Side-chain chemistry of a minibinder against a bacterial CoA-binding protein

A protein surface that mixes nonpolar and polar groups poses a double problem: a partner must cover the hydrocarbon without stranding charges and hydrogen-bonding groups away from water. The site examined on a bacterial CoA-binding protein was of this kind, with methionine, isoleucine and leucine lying near acidic side chains and accessible backbone. Every structure and every statement about binding below came from computation, not experiment.

Target sequence: MKGIMESVQTIAVVGISRNPEKAARRVPAYLAAQGYEIIPVNPFVDEILGKKAKDSLKDLTDPVDMVLIFRPSEEAGQVAELAMTRDEHPVIWLQKEIRADQMAAIARGLGFTFVQDLCAYEIHKALPSG

Starting minibinder, 77 residues: NEGERRFYESIFASGKHKNLFISLLELLVRRAKRRGDKEAYAETSAMLDKLQKNTDPSKNGKVDYEAFLVRRKRLNQ

Structure prediction before any mutation:
């Protein structure tokens, strides 16, 4: 898990939030402050973290290293499926409390790195400084 | 193994993720062409054609998911 955060630079965040009380706001803000390039993806957000948000992963023309998903479990699998169609073969990360067990099995069988139900902030914060 | 094969056959028969597998095969066909790998191109193109023409999964020949996975690993390295 921590090796993933050391290897990625560009992170598409699907379901990013403007609400400062939500993990979907705080986790991407933390990662941006750590030097990750955050590509915000949410059709209901115009601008966040100084960037215009994309409506969908389909609107991303540049490769990303990871897709970090803050959508409810019943929707997260479809977002992961869309991420899996990308040529760069990104890491797929479902945030804490978000699970899509059937999609996890499909993705792992296809050779994707698939993380679910883990907080990217908590994992990154546990990395040794250095 | 037999459990993995039954899992993928069940997913394929449901039709729920057919478009995902079509998209993945299209990526492999393009990658094989870019690399000049004629054998991989022919094999992945045949798999793609078979999957796209499968209107009744119970009656049509199955996509060989083991061969798909092997070819995918080679082309994704």
């Amino acid at each position: 898990m921590k090796g993933i955060m050391e290897s990625v630079q560009t992170i598409a965040v699907v379901g990013i939030s403007r609400n400062p009380e939500k993990a979907a706001r705080r986790v991407p803000a933390y990662l941006a402050a750590q030097g990750y390039e955050i590509i915000p993806v949410n059709p209901f957000v115009d601008e966040i973290l100084g960037k215009k948000a994309k409506d969908s992963l389909k609107d991303l023309t540049d490769p990303v290293d990871m897709v970090l998903i803050f959508r409810p479990s019943e929707e997260a699998g479809q977002v992961a499926e869309l991420a899996m169609t990308r040529d760069e073969h990104p890491v797929i990360w479902l945030q804490k409390e978000i699970r899509a067990d059937q999609m996890a099995a499909i993705a792992r069988g296809l050779g994707f790195t698939f993380v679910q139900d883990l907080c990217a902030y908590e994992i990154h914060k546990a990395l040794p400084s250095g | 193994n037999e459990g993995e094969r039954r899992f993928y056959e069940s997913i394929f028969a449901s039709g729920k993720h057919k478009n995902l597998f079509i998209s993945l095969l299209e990526l492999l066909v393009r990658r094989a062409k870019r690399r000049g790998d004629k054998e991989a191109y022919a094999e992945t193109s045949a798999m793609l054609d078979k999957l796209q023409k499968n209107t009744d999964p119970s009656k049509n020949g199955k996509v060989d998911y083991e061969a798909f996975l092997v070819r995918r690993k080679r082309l994704n390295q």

In the starting design, which formed the first baseline, the binder's first helix and the following loop lay against target I106. Its second helix ran along target E81, M84, T85 and D87, and its fourth met target H89 and L110.

The variant A40G+Q52K was predicted to bind more tightly and became the baseline. Both positions lay in the third helix, and neither touched the target steadily before or after mutation. Elsewhere, binder F12 gained contact with target I106 and binder R71 with target L110, while other contacts to those residues disappeared. These shifts did not clearly explain the gain, and neither mutation could be credited alone.

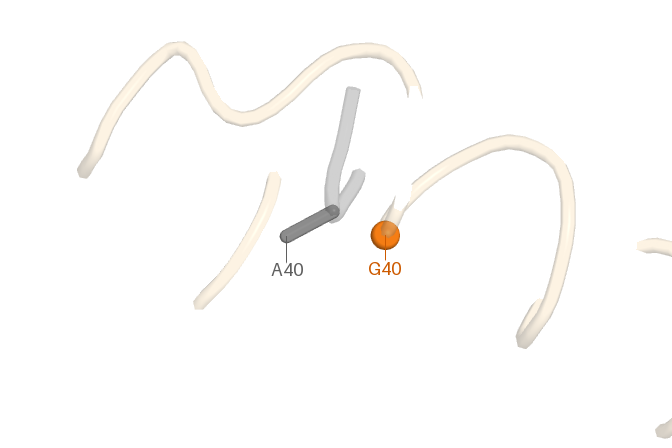
A40G, with the old side chain gray and the new orange; target residues, blue in close-ups, are too distant to appear here. Each close-up shows one of several predicted models, with close polar atoms joined by dashes; the description keeps to bonds found in a majority of the models.

F12V+L20M had a strongly negative predicted effect. F12, in the binder's first helix, had rested on target I106, and L20, in the second, on target E81 and M84. The variant could not be placed reliably on the target. Valine has less reach than phenylalanine and methionine is more flexible than leucine, so either might have loosened the fit.

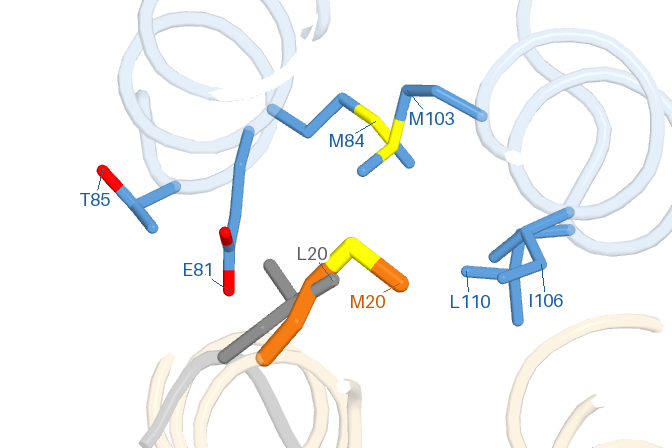
L20M among target E81, M84, T85, M103, I106 and L110.

With L27K, in the second helix, the design was predicted to bind much more weakly. The leucine had lain against target D87, and although lysine might have paired with that acid, no dependable complex emerged. The cost of partly burying a charge, or the proximity of target R86, may have outweighed any attraction.

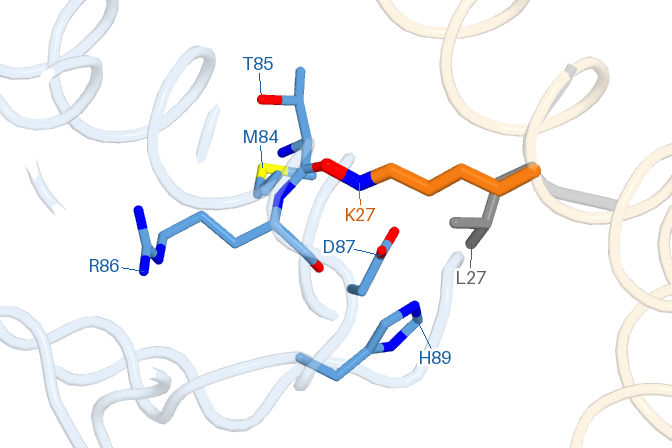
L27K beside target M84, T85, R86, D87 and H89.

L27Q left predicted binding essentially unchanged. Glutamine kept the contact with target D87 and added hydrogen bonds to target H89 and the T85 backbone, but binder R31 lost its bond to the D87 backbone. The position apparently tolerated a neutral polar group, with gains and losses cancelling. The baseline kept leucine.

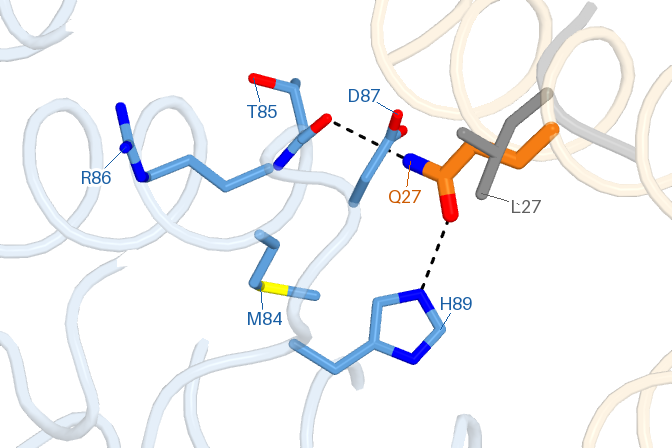
L27Q with target T85, D87, H89 and their neighbours.

For K16R, in the loop after the first helix, the predicted effect was sharply negative. The lysine had only grazed target E81, yet the arginine variant had no well-defined binding mode. Since the charge was conserved and the original contact marginal, the contacts offered no explanation.

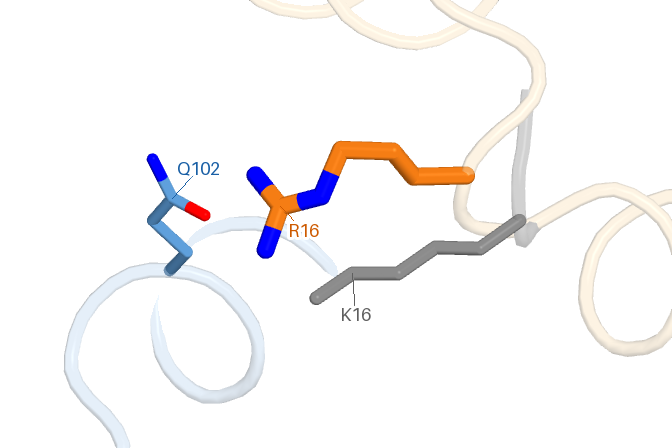
K16R near target Q102, with the variant laid onto the earlier design's pose.

H17Y, in the same loop, was predicted to bind much more tightly. Histidine had hydrogen-bonded to target E81 and touched I106. Tyrosine bonded to target Q102 instead and lay across both M103 and I106. Its larger ring probably covered the nonpolar patch better while presenting a hydroxyl to the polar edge. The mutation joined A40G+Q52K in the baseline.

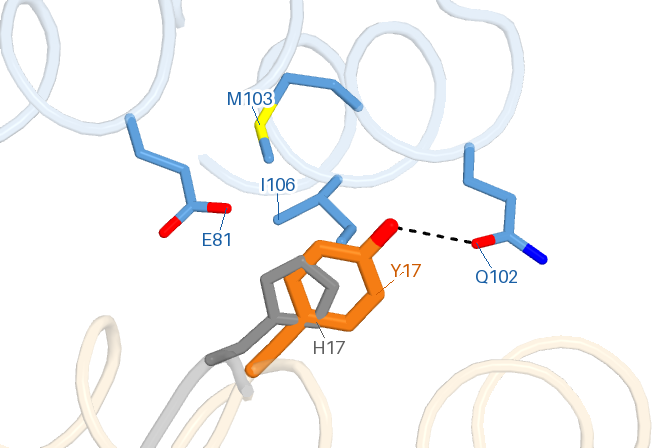
H17Y among target E81, Q102, M103 and I106.

The fourth-helix pair F68M+R72H weakened predicted binding greatly. Binder F68 had spanned target I106, G109 and L110, whereas methionine reached only the latter two. Binder R72 had merely brushed G109 and L110, and histidine formed a hydrogen bond to the G109 backbone. That bond may have been poor compensation for lost aromatic coverage, although the mutations were not tested separately.

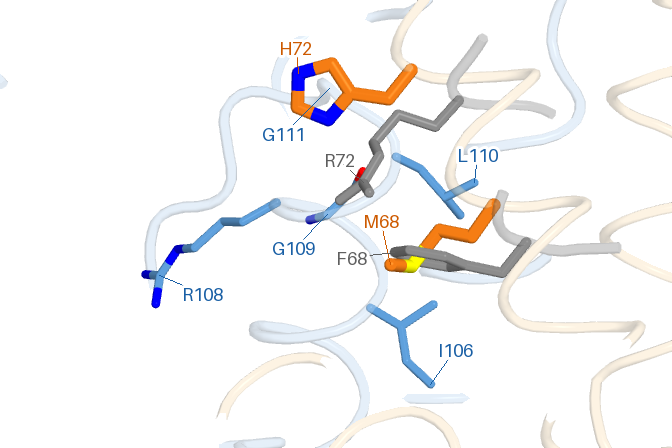
F68M+R72H facing target I106, R108, G109, L110 and G111.

Y8R+F68Y was predicted to bind far more weakly. Y8, in the binder's first helix, had pressed against target A105 and bonded to its backbone, while binder F68 had covered the patch around target L110. No credible arrangement remained. A new charge at position 8 or a hydroxyl in the nonpolar contact at 68 could each have been responsible.

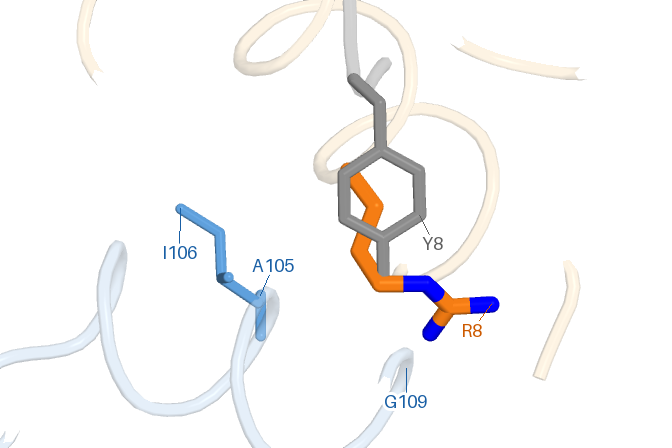
Y8R beside target A105, I106 and G109.

The loop mutation N54L had a large negative effect on predicted binding. Neither asparagine nor leucine made lasting contact with the target. Binder L24 and L27 lost contact with target T85, and binder R71 its bond to target H89, but other contacts formed, leaving the cause unclear.

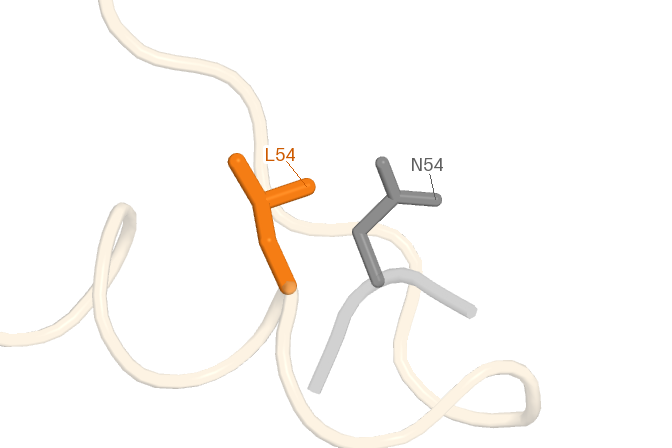
N54L, with no target residue near enough to be drawn.

R71E, in the fourth helix, gave a design expected to bind much more weakly. Arginine had hydrogen-bonded to target H89 and leaned on L110, and glutamate held neither contact. Its shorter, negatively charged side chain was plausibly a poor cover for leucine, particularly at a site that already carried acids.

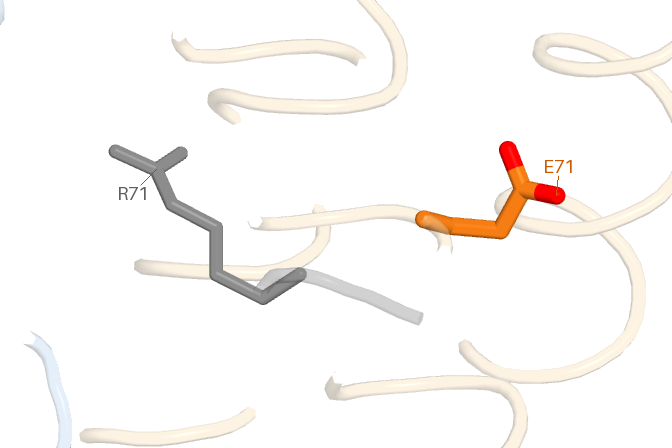
R71E, with the old binder laid onto the new pose and no target residue within drawing range.

The predicted effect of Y17F+L75R was strongly negative. Phenylalanine lacked the hydroxyl with which binder Y17 could bond to target Q102, and arginine put a charge where L75, in the binder's fourth helix, had met target H89 and L110. The binder's placement became uncertain, and the two possible causes could not be separated.

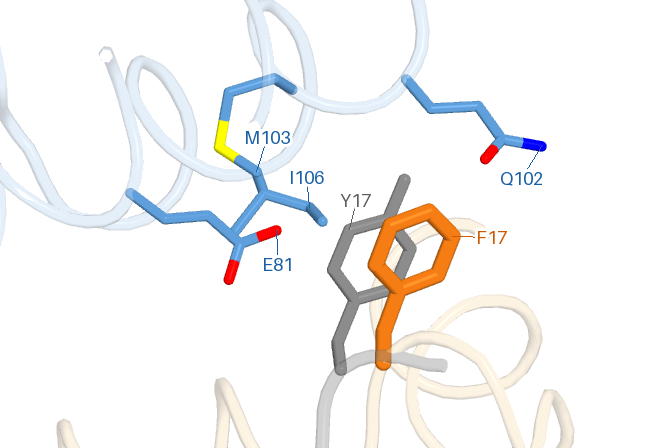
Y17F laid onto the earlier design's pose, near target E81, Q102, M103 and I106.

Predicted binding fell steeply with L20G+R71N. Binder L20 had contacted target E81, and binder R71 target H89 and L110, but the variant yielded no trustworthy interface. Glycine removes the side chain and tends to destabilize helices, while asparagine is short and polar, so both may have contributed.

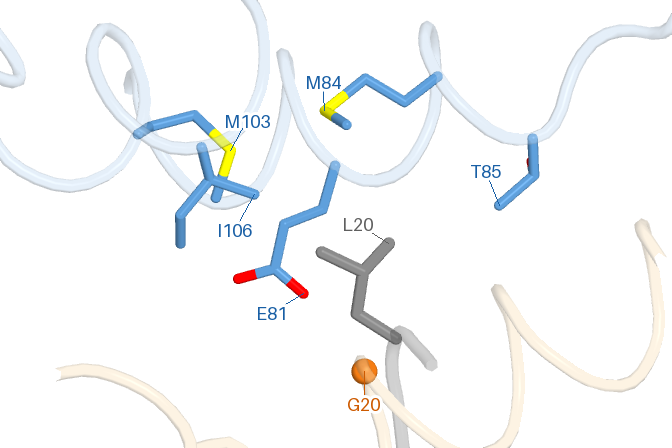
L20G laid onto the earlier design's pose, near target E81, M84, T85, M103 and I106.

Y17G was predicted to bind much more weakly. It removed the whole side chain that had engaged target Q102, M103 and I106, and no convincing complex was found. This supported a central role for the ring, though added loop flexibility could also have mattered.

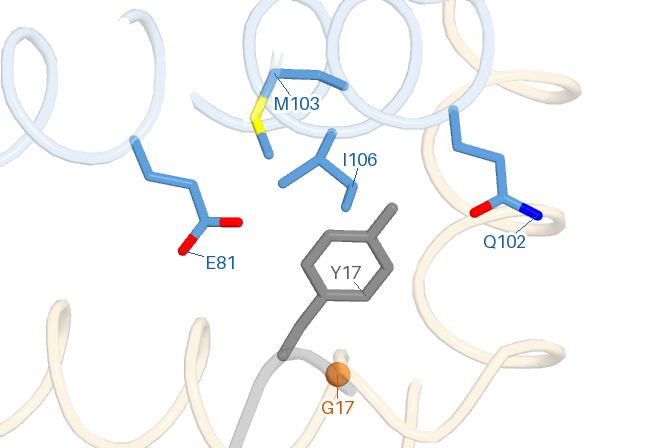
Y17G overlaid on the earlier design's pose, with target E81, Q102, M103 and I106.

F21E, in the second helix, had a severely negative predicted effect. The phenylalanine had made only glancing contact with target I106 and L110, yet its replacement left the binding mode unresolved. A carboxylate was probably ill suited to these nonpolar surroundings, and the ring may also have supported the binder's own fold.

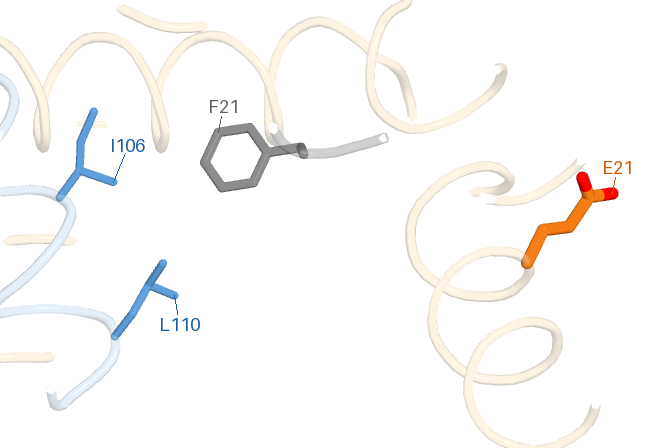
F21E overlaid on the earlier design's pose, beside target I106 and L110.

The combination Y17H+F21L was expected to bind far more weakly. It gave up the tyrosine that met target Q102, M103 and I106, shrank the side chain near target L110, and produced no reliable complex. An earlier baseline with H17 had formed a defined interface and differed only at position 21, suggesting that even nonpolar leucine could not replace F21 in that background.

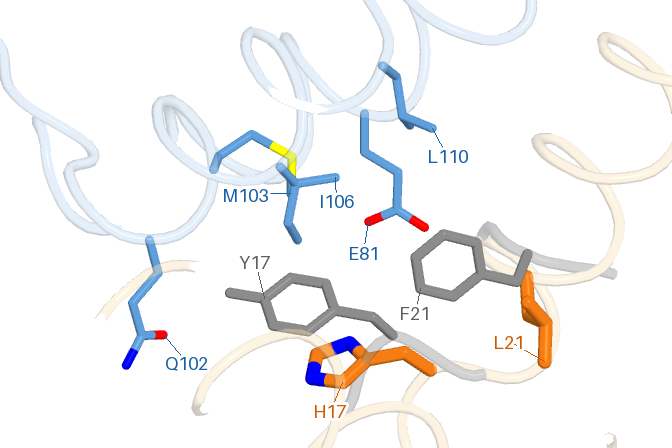
Y17H+F21L with target E81, Q102, M103, I106 and L110.

L20Y lowered predicted affinity substantially. Leucine had sat against target E81, whereas with tyrosine the binder had no clear position on the target. The ring may have been too bulky for the space. Alongside the paired methionine and glycine variants, this was consistent with a preference for leucine's size and shape.

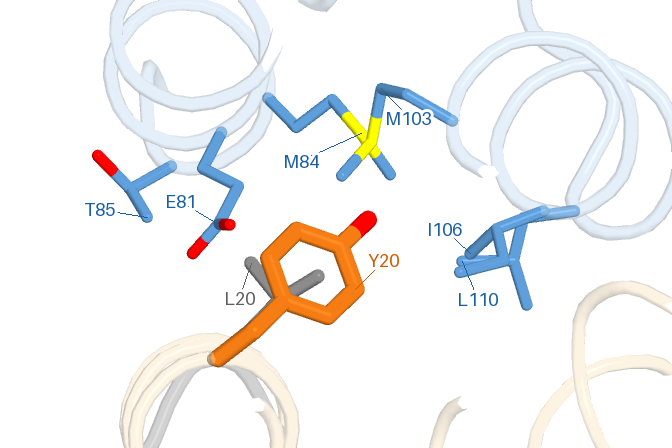
L20Y laid onto the earlier design's pose, among target E81, M84, T85, M103, I106 and L110.

R71I was predicted to bind more tightly and was carried forward. Isoleucine lost the hydrogen bond to target H89 but stayed against L110. Meanwhile, binder L20 gained contact with target M84, binder F21 with target I106, and binder R31 bonded to the target D87 backbone. Read with the glutamate and asparagine variants, this suggested that nonpolar contact mattered more here than positive charge or hydrogen bonding.

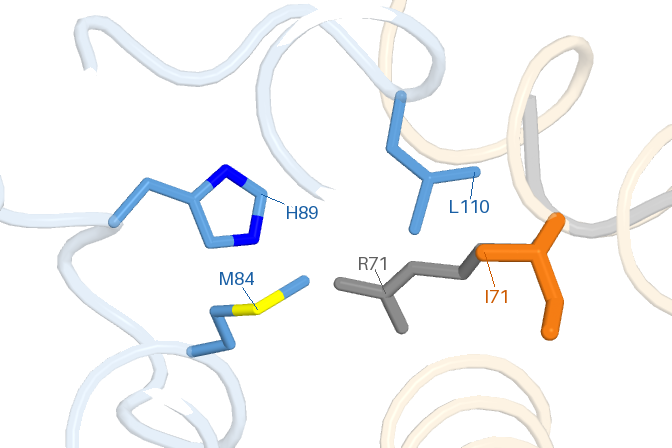
R71I near target M84, H89 and L110.

The best design overall was H17Y+A40G+Q52K+R71I. Its interface was modelled with confidence, and it was predicted to bind much more tightly than the starting design.

Final sequence: NEGERRFYESIFASGKYKNLFISLLELLVRRAKRRGDKEGYAETSAMLDKLKKNTDPSKNGKVDYEAFLVIRKRLNQ

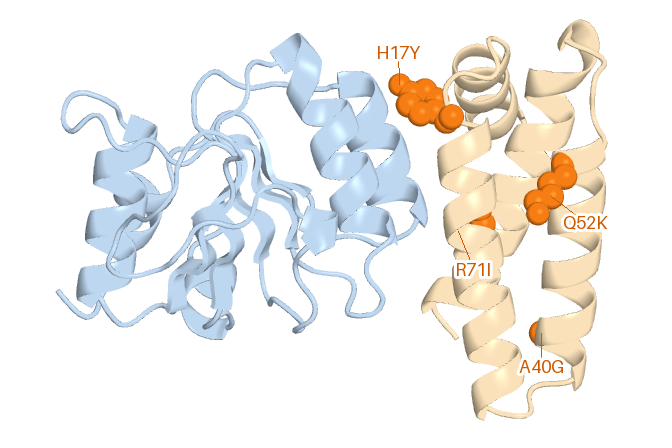
The final complex, with the target pale blue, the binder pale orange and side chains that differ from the start as orange spheres.

The predictions favored a binder that covered the target's nonpolar patch with closely fitting side chains. Tyrosine at binder position 17 was the clearest preference, joining coverage of target M103 and I106 to a hydrogen bond with Q102. Phenylalanines at binder positions 12, 21 and 68 surrounded target I106, leucine at 20 met target M84 and M103, and isoleucine at 71 covered target L110. Around them, binder Y8 bonded to the target A105 backbone, binder L75 lay against target H89 and F112, and binder R31 and R34 formed salt bridges with target D87, although these residues, like F12 and F68, were never mutated alone.

The predictions disfavored acids at binder positions 21 and 71, lysine at 27, a bulky ring at 20 and loss of the rings at 17 or 21, as well as K16R and N54L for reasons that remained obscure. Extra hydrogen bonds did not by themselves improve predicted binding, which appeared to depend more on well-fitted nonpolar contact.